# Designing a minibinder for a Rhizobium DUF982 protein

A phenylalanine on a loop, beside an aspartate and near a helical surface of leucines and arginines, marks the site on this target, a DUF982 domain-containing protein from an unclassified Rhizobium.

Target sequence: MTIEPSRPLVPQWAAPISVRIGNGHSELIHGPDEALYYFRHRWPLTDSLALDTARRRCLEARGFDIPCETAKDAVIAAAIEAKILA

Starting binder, 80 residues long: SYERIKLIRRIERFLRFAEEVLEEAKDPEVKKKLEKLIKEVEDVLKEAEDPGSDLNEVKKQLYSLQEKFIPIYNEMMAND

Computed backbone of the complex, before any changes:
């Protein structure tokens, strides 16, 4: 029998997404809320369908009570297009 | 009653998220749209809290507001 961990304030993925932006170290994106921060402030590629799709899925997960794992594939696709998936 | 409580909590989560987005928004026109949307969400919340309200109708109203929220958020991203 496993002890259930404390529930986080916002949804998080079981395994985070690793990205590298610029010449720095890799960074972990743990869920839709963090992904939305990255899309607004850090993302190197704007005006793309993959990014628009990922943003919508993250909004659904963050604020519309949709399971957060459905957003993860969309964020990975956007990171690949932006050439930052690490 | 359990279904009503679940819907109320769902609306409250969306309201809180929309309020957080309003706090982050910089464009005055986006802020105005978010403030109007937030008032509409508050009205849907009040309706959900009415024990006599039709929960399916409240769900439809919530969905409509969530769909309106997305283009406002996208406008914020383009303008801010």

That phenylalanine is the target's F64, and the binder faces it with helices 1 and 3. Each design is made from the best one so far, called the template. All structures and binding changes here are computed predictions, not laboratory measurements.

## R13H, E24Y and Q66V

What do R13H and E24Y in helix 1 do alongside Q66V in helix 3? They are predicted to weaken binding greatly. In the template, R13 forms a salt bridge with target D65, E24 has a backbone hydrogen bond with target R40, and Q66 rests against target F64. The new design cannot be placed reliably, and no single substitution can be blamed.

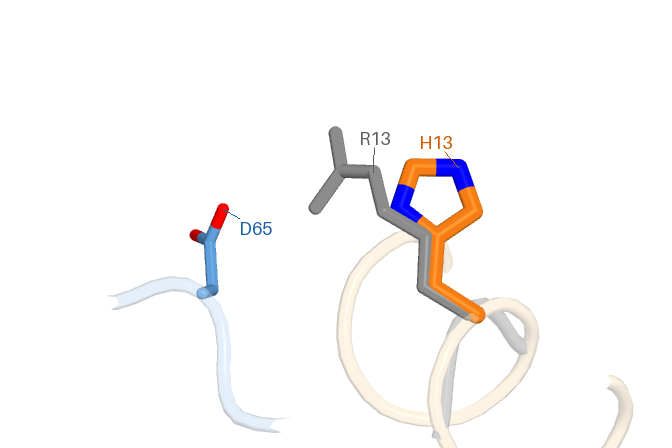
R13H overlaid on the template's pose near D65, with the old side chain gray, the new one orange and target residues blue. These views use one predicted model apiece and draw its polar contacts as dashes; some don't hold up in repeat predictions, and the text doesn't count them.

## Y73Q

Can glutamine replace tyrosine in helix 3? Y73Q makes a much poorer predicted binder. The tyrosine lies against target L36, R55 and L59, and without it no dependable pose emerges. Glutamine probably lacks the broad nonpolar face needed to cover the leucines.

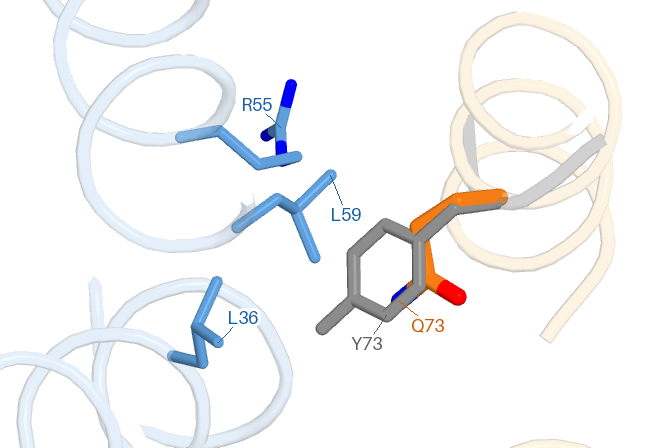
Y73Q overlaid on the template's pose, with target L36, R55 and L59.

## R10Y

How does a tyrosine fare early in helix 1? With R10Y, the modelled interface deteriorates sharply. R10 lies against target D65, so losing a positive charge beside that acid may be the cost, though the tyrosine's own contacts are uncertain.

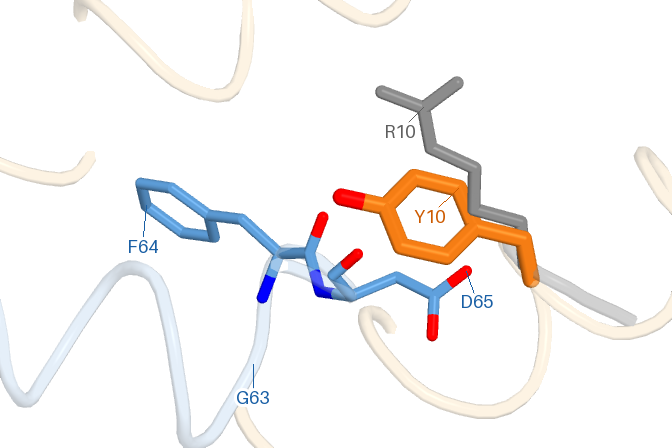
R10Y overlaid on the template's pose, beside target G63, F64 and D65.

## R13K

Does it matter which basic residue occupies position 13? R13K is predicted to strengthen binding, and this design becomes the template. Arginine and lysine both form a salt bridge with target D65, so the contacts do not explain the gain.

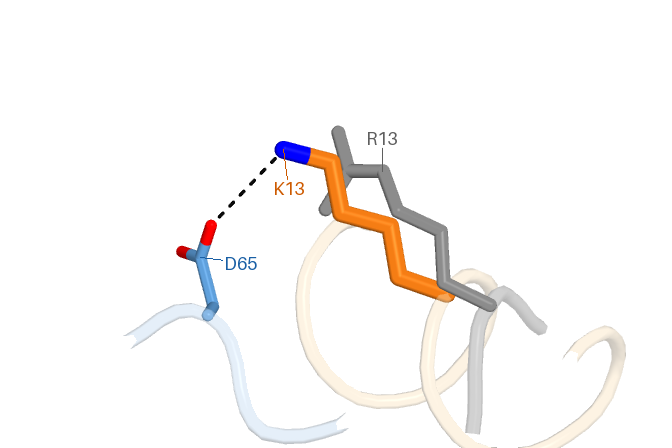
R13K beside target D65.

## K46A

What follows from trimming a lysine in helix 2? K46A leaves predicted binding about the same and is not kept. Neither side chain has a lasting contact with the target. Elsewhere, binder D80 stops packing against target R40, at no evident cost.

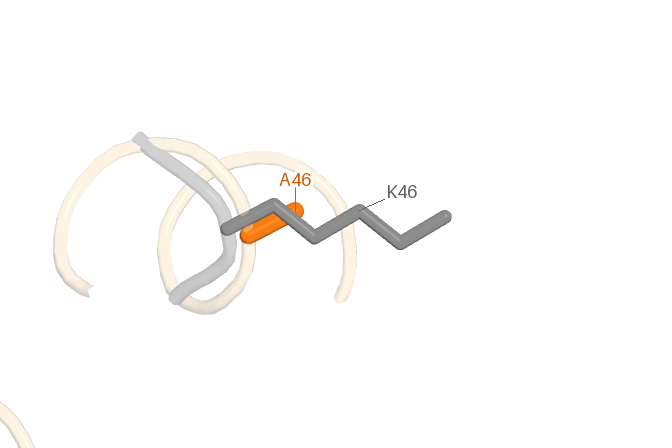
K46A, with no target residue close enough to draw.

## V21S

What if a valine in helix 1 becomes serine? The V21S design is predicted to bind far more weakly. Neither residue touches the target steadily, so contacts offer no explanation. Valine may support the binder's own hydrophobic packing in a way that small, polar serine cannot.

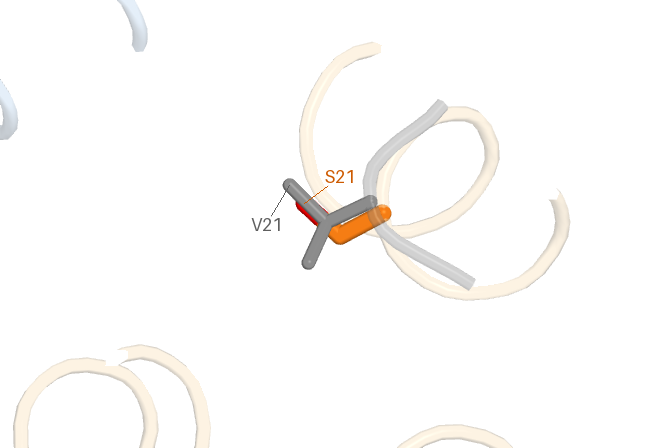
V21S, with no target residue within drawing range.

## E24L, V58T and M77V

How does E24L in helix 1 combine with V58T and M77V in helix 3? The modelled interface improves greatly, and all three enter the template. Position 24 trades a salt bridge with target R40 for a glancing touch, V77 lies against R40 as methionine does, and position 58 has no steady target contact either way.

Elsewhere, binder R10 gains a hydrogen bond to the backbone of target F64, and binder Y73 gains one to R40, while binder D80 loses its packing and salt bridge with R40. The binder may settle more favorably on the site, but the credit cannot be divided among the substitutions.

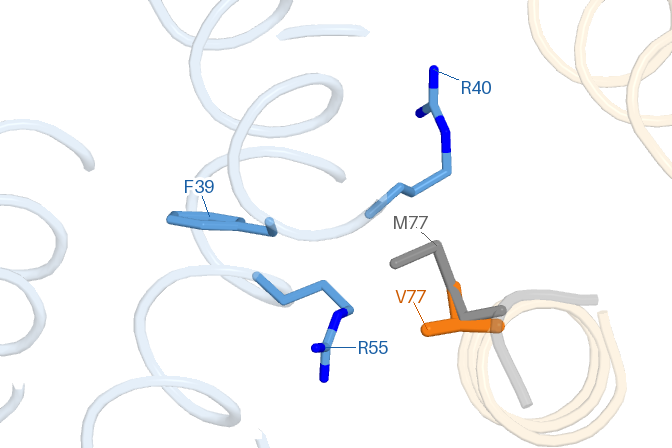
M77V with target F39, R40 and R55.

## E67V

Can valine stand in for a glutamate in helix 3? E67V is predicted to weaken binding severely. It removes the salt bridge to target R56 and leaves the pose uncertain. An uncharged side chain cannot pair with that arginine, which probably explains the loss.

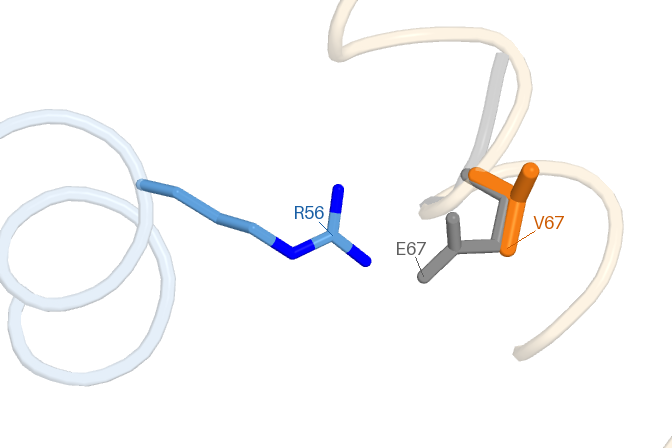
E67V overlaid on the template's pose, near target R56.

## Q66I

What does a more hydrophobic residue do at position 66? Q66I yields a far poorer predicted binder. Glutamine rests against target F64, whereas the isoleucine design has no trustworthy placement. A side chain that branches close to the backbone may fit badly beside the ring, however hydrophobic it is.

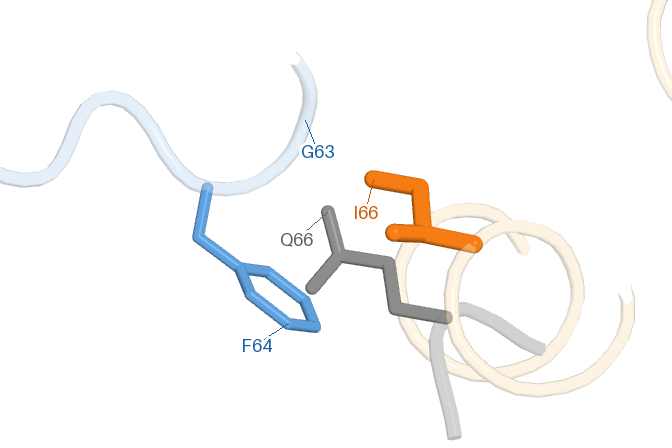
Q66I beside target G63 and F64.

## L24E, F69P and N74Y

What happens when the reversion L24E joins F69P and N74Y in helix 3? The design is predicted to bind much worse. In the template, F69 contacts target F64, while L24 and N74 only graze target R40 and R55, respectively. The new contacts are unresolved. Proline is a plausible suspect, since it removes a ring and disrupts helices, but its effect is not isolated.

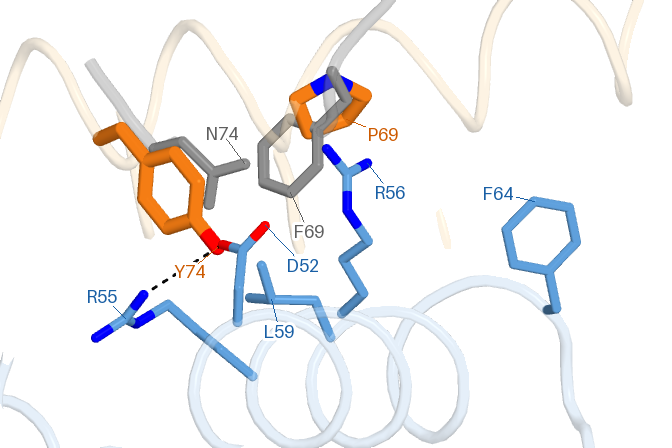
N74Y and F69P with target D52, R55, R56, L59 and F64.

## K13W, F17M and F69W

How do K13W, F17M and F69W fare together? The modelled interface deteriorates badly, leaving no reliable pose. The template's K13 pairs with target D65, its F17 in helix 1 covers target L59, R62 and G63, and its F69 meets target F64. Lost charge, a lost ring or added bulk could each contribute.

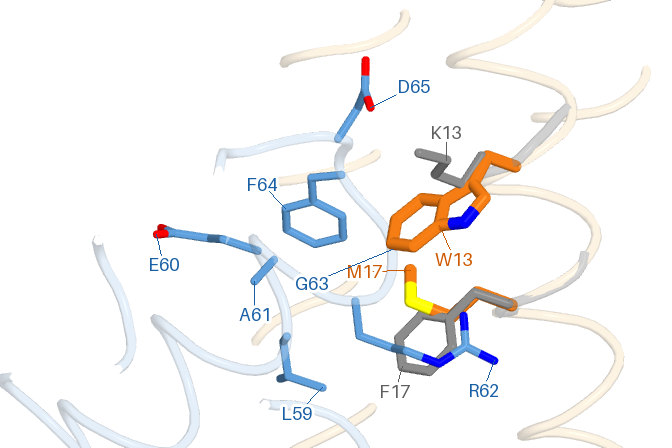
K13W and F17M overlaid on the template's pose, along target L59 through D65.

## E75L

Does leucine at position 75 in helix 3 make a difference? Predicted binding is essentially unchanged by E75L, so the template keeps glutamate. Neither residue steadily engages the target, although binder R10 loses its hydrogen bond to the backbone of target F64.

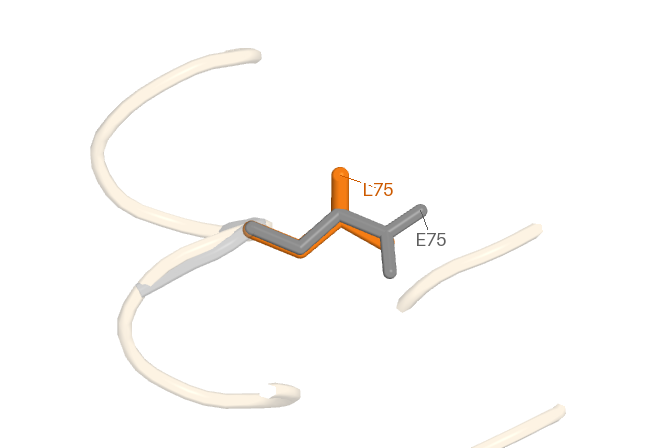
E75L, with no target residue near enough to show.

## L24Y

What does tyrosine offer at position 24? The L24Y design is predicted to bind about as well as the template, and leucine stays. Where leucine merely brushes target R40, tyrosine lies against it and forms a hydrogen bond. However, binder E20 now sits near target D33, and repulsion between these acids may offset the gain.

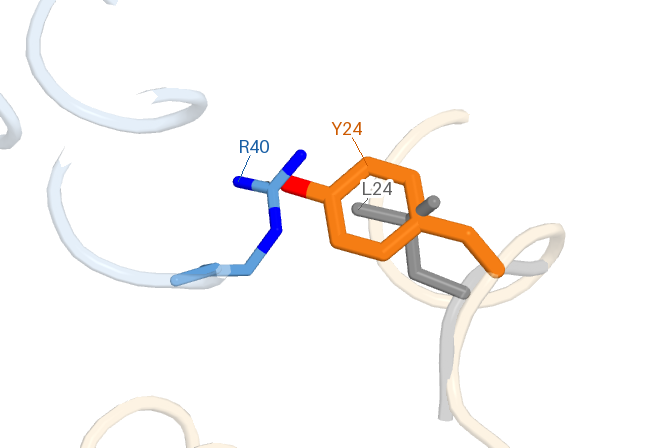
L24Y beside target R40.

## F17L, L24G and Y73L

What comes of the smaller side chains in F17L, L24G and Y73L? Binding is predicted to weaken drastically. The template's F17 covers target L59, R62 and G63, and its Y73 meets target L36, R55 and L59 while hydrogen bonding to R40, which L24 skims. The new pose is uncertain. Leucines may underfill the rings' space, and glycine may loosen helix 1.

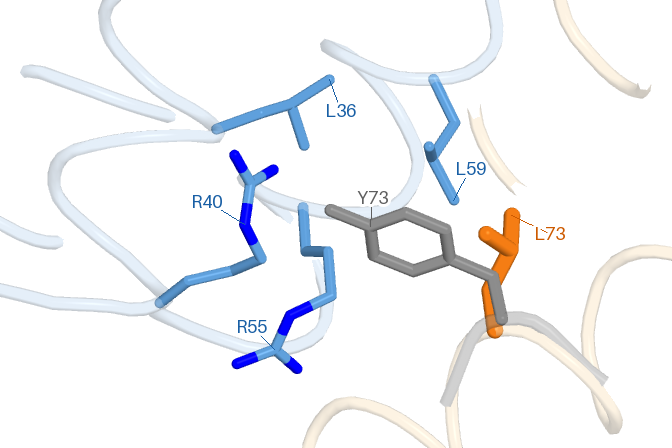
Y73L overlaid on the template's pose, with target L36, R40, R55 and L59.

## E67D, Y73F and N74W

How does helix 3 take E67D, Y73F and N74W? The result is a much poorer predicted binder, without a dependable pose. Aspartate may be too short to keep E67's salt bridge with target R56. Phenylalanine lacks the hydroxyl for Y73's hydrogen bond to target R40, and tryptophan adds bulk where N74 hardly reaches target R55. These effects cannot be separated.

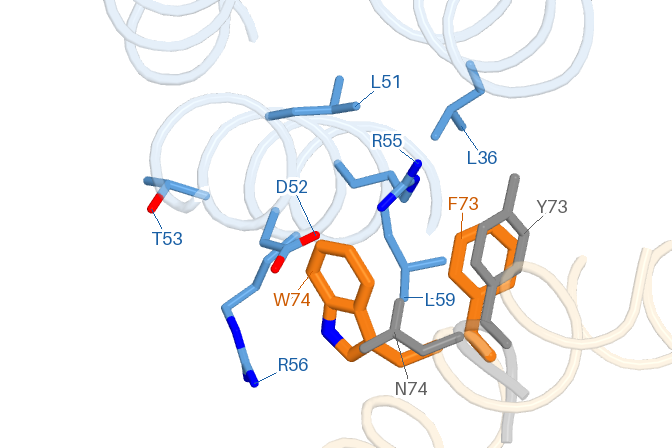
Y73F and N74W among target residues including L36, R55, R56 and L59.

## Q66V

What does Q66V do alone? It is predicted to make binding far weaker. Glutamine's contact with target F64 gives way to an uncertain placement. Valine, like isoleucine, branches near the backbone and may suit this helical position poorly. This substitution could therefore be enough to explain the earlier loss with R13H and E24Y.

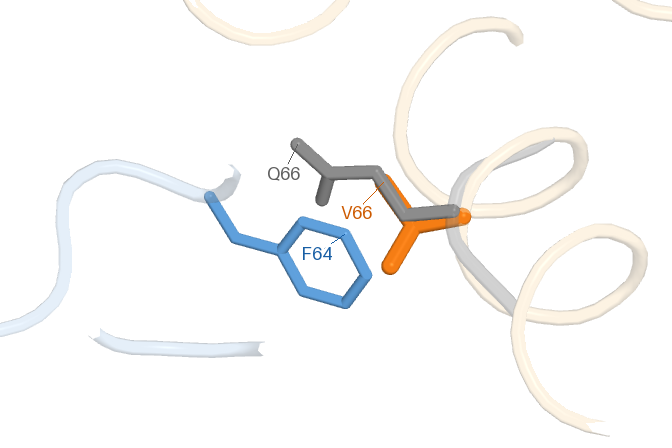
Q66V overlaid on the template's pose, near target F64.

## Q66Y

Does an aromatic ring suit the same position? The Q66Y design is predicted to bind much more weakly, and its contacts cannot be established. Branching near the backbone cannot explain this case. Taken together, the replacements suggest that the space beside target F64 favors glutamine's slender, flexible shape or its polar tip.

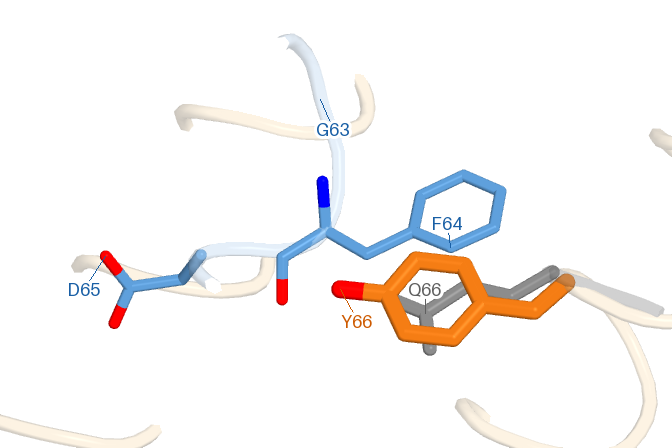
Q66Y overlaid on the template's pose, with target G63, F64 and D65.

## K13R, F17Y and I70V

What is the effect of the conservative set K13R, F17Y and I70V? The modelled interface deteriorates steeply, with no clear pose. K13R undoes the earlier favorable change opposite target D65. F17Y adds a hydroxyl to the ring against target L59, R62 and G63, and I70V shortens a helix 3 side chain touching target R56 and F64. Any of them may contribute.

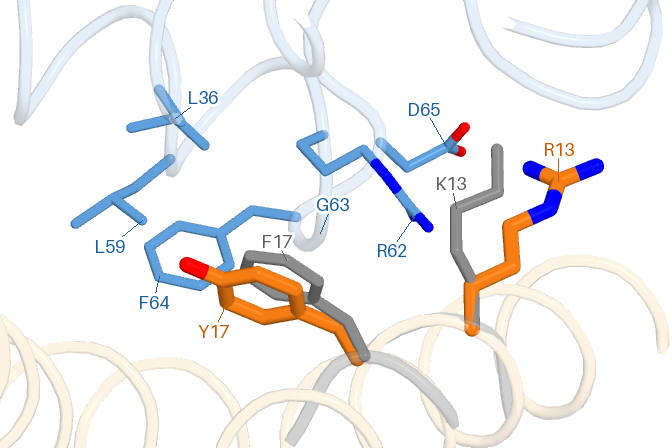
F17Y and K13R overlaid on the template's pose, with target L36, L59 and R62 through D65.

## F69A

Can alanine serve at position 69? F69A is predicted to weaken binding greatly. The template's ring lies against target F64, and the alanine design finds no convincing placement. A methyl group probably cannot replace that aromatic packing.

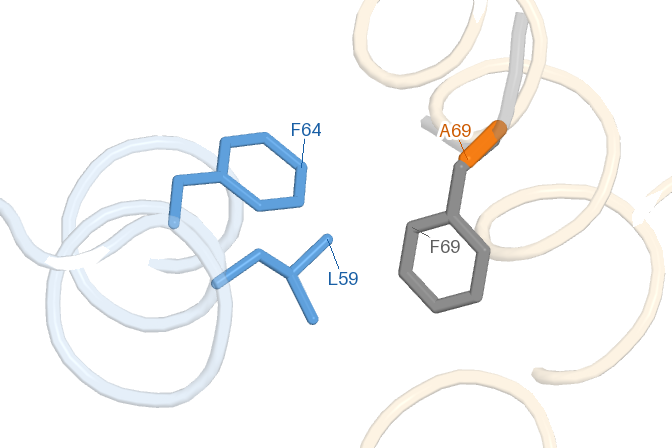
F69A overlaid on the template's pose, near target L59 and F64.

## R13K, E24L, V58T and M77V together

The best design overall carries these four substitutions. It has a confidently modelled interface and is predicted to bind far more tightly than the starting binder.

Final sequence: SYERIKLIRRIEKFLRFAEEVLELAKDPEVKKKLEKLIKEVEDVLKEAEDPGSDLNETKKQLYSLQEKFIPIYNEMVAND

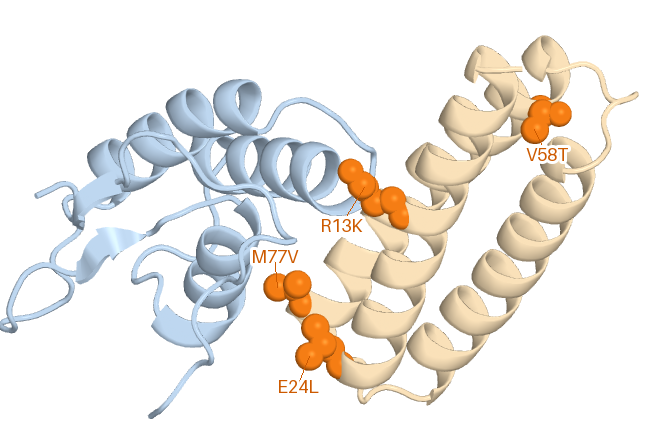
The final complex, with the target pale blue, the binder pale orange and side chains that differ from the start as orange spheres.

## What this target wants from a binder

The predictions favor surrounding target F64 with binder F14, Q66, F69 and I70. Single substitutions support glutamine at 66 and a large ring at 69, while the case for F14 and I70 rests mainly on contacts. Over the target's leucines, the favored residues are Y73, which also hydrogen bonds to target R40, and F17, though F17 is only ever changed in combination.

Around this core, the models favor complementary charges: binder R10 and K13 against target D65, binder E20 against target R62, and binder E67 against target R56. Target R40 appears not to need an acidic partner, and is served by binder V77 with either leucine or tyrosine at 24.

The predictions argue against stripping the rings from binder positions 69 and 73, removing the charges at 10 and 67, or putting valine, isoleucine or tyrosine at 66. They also favor keeping valine over serine at 21, even though it makes no steady contact with the target.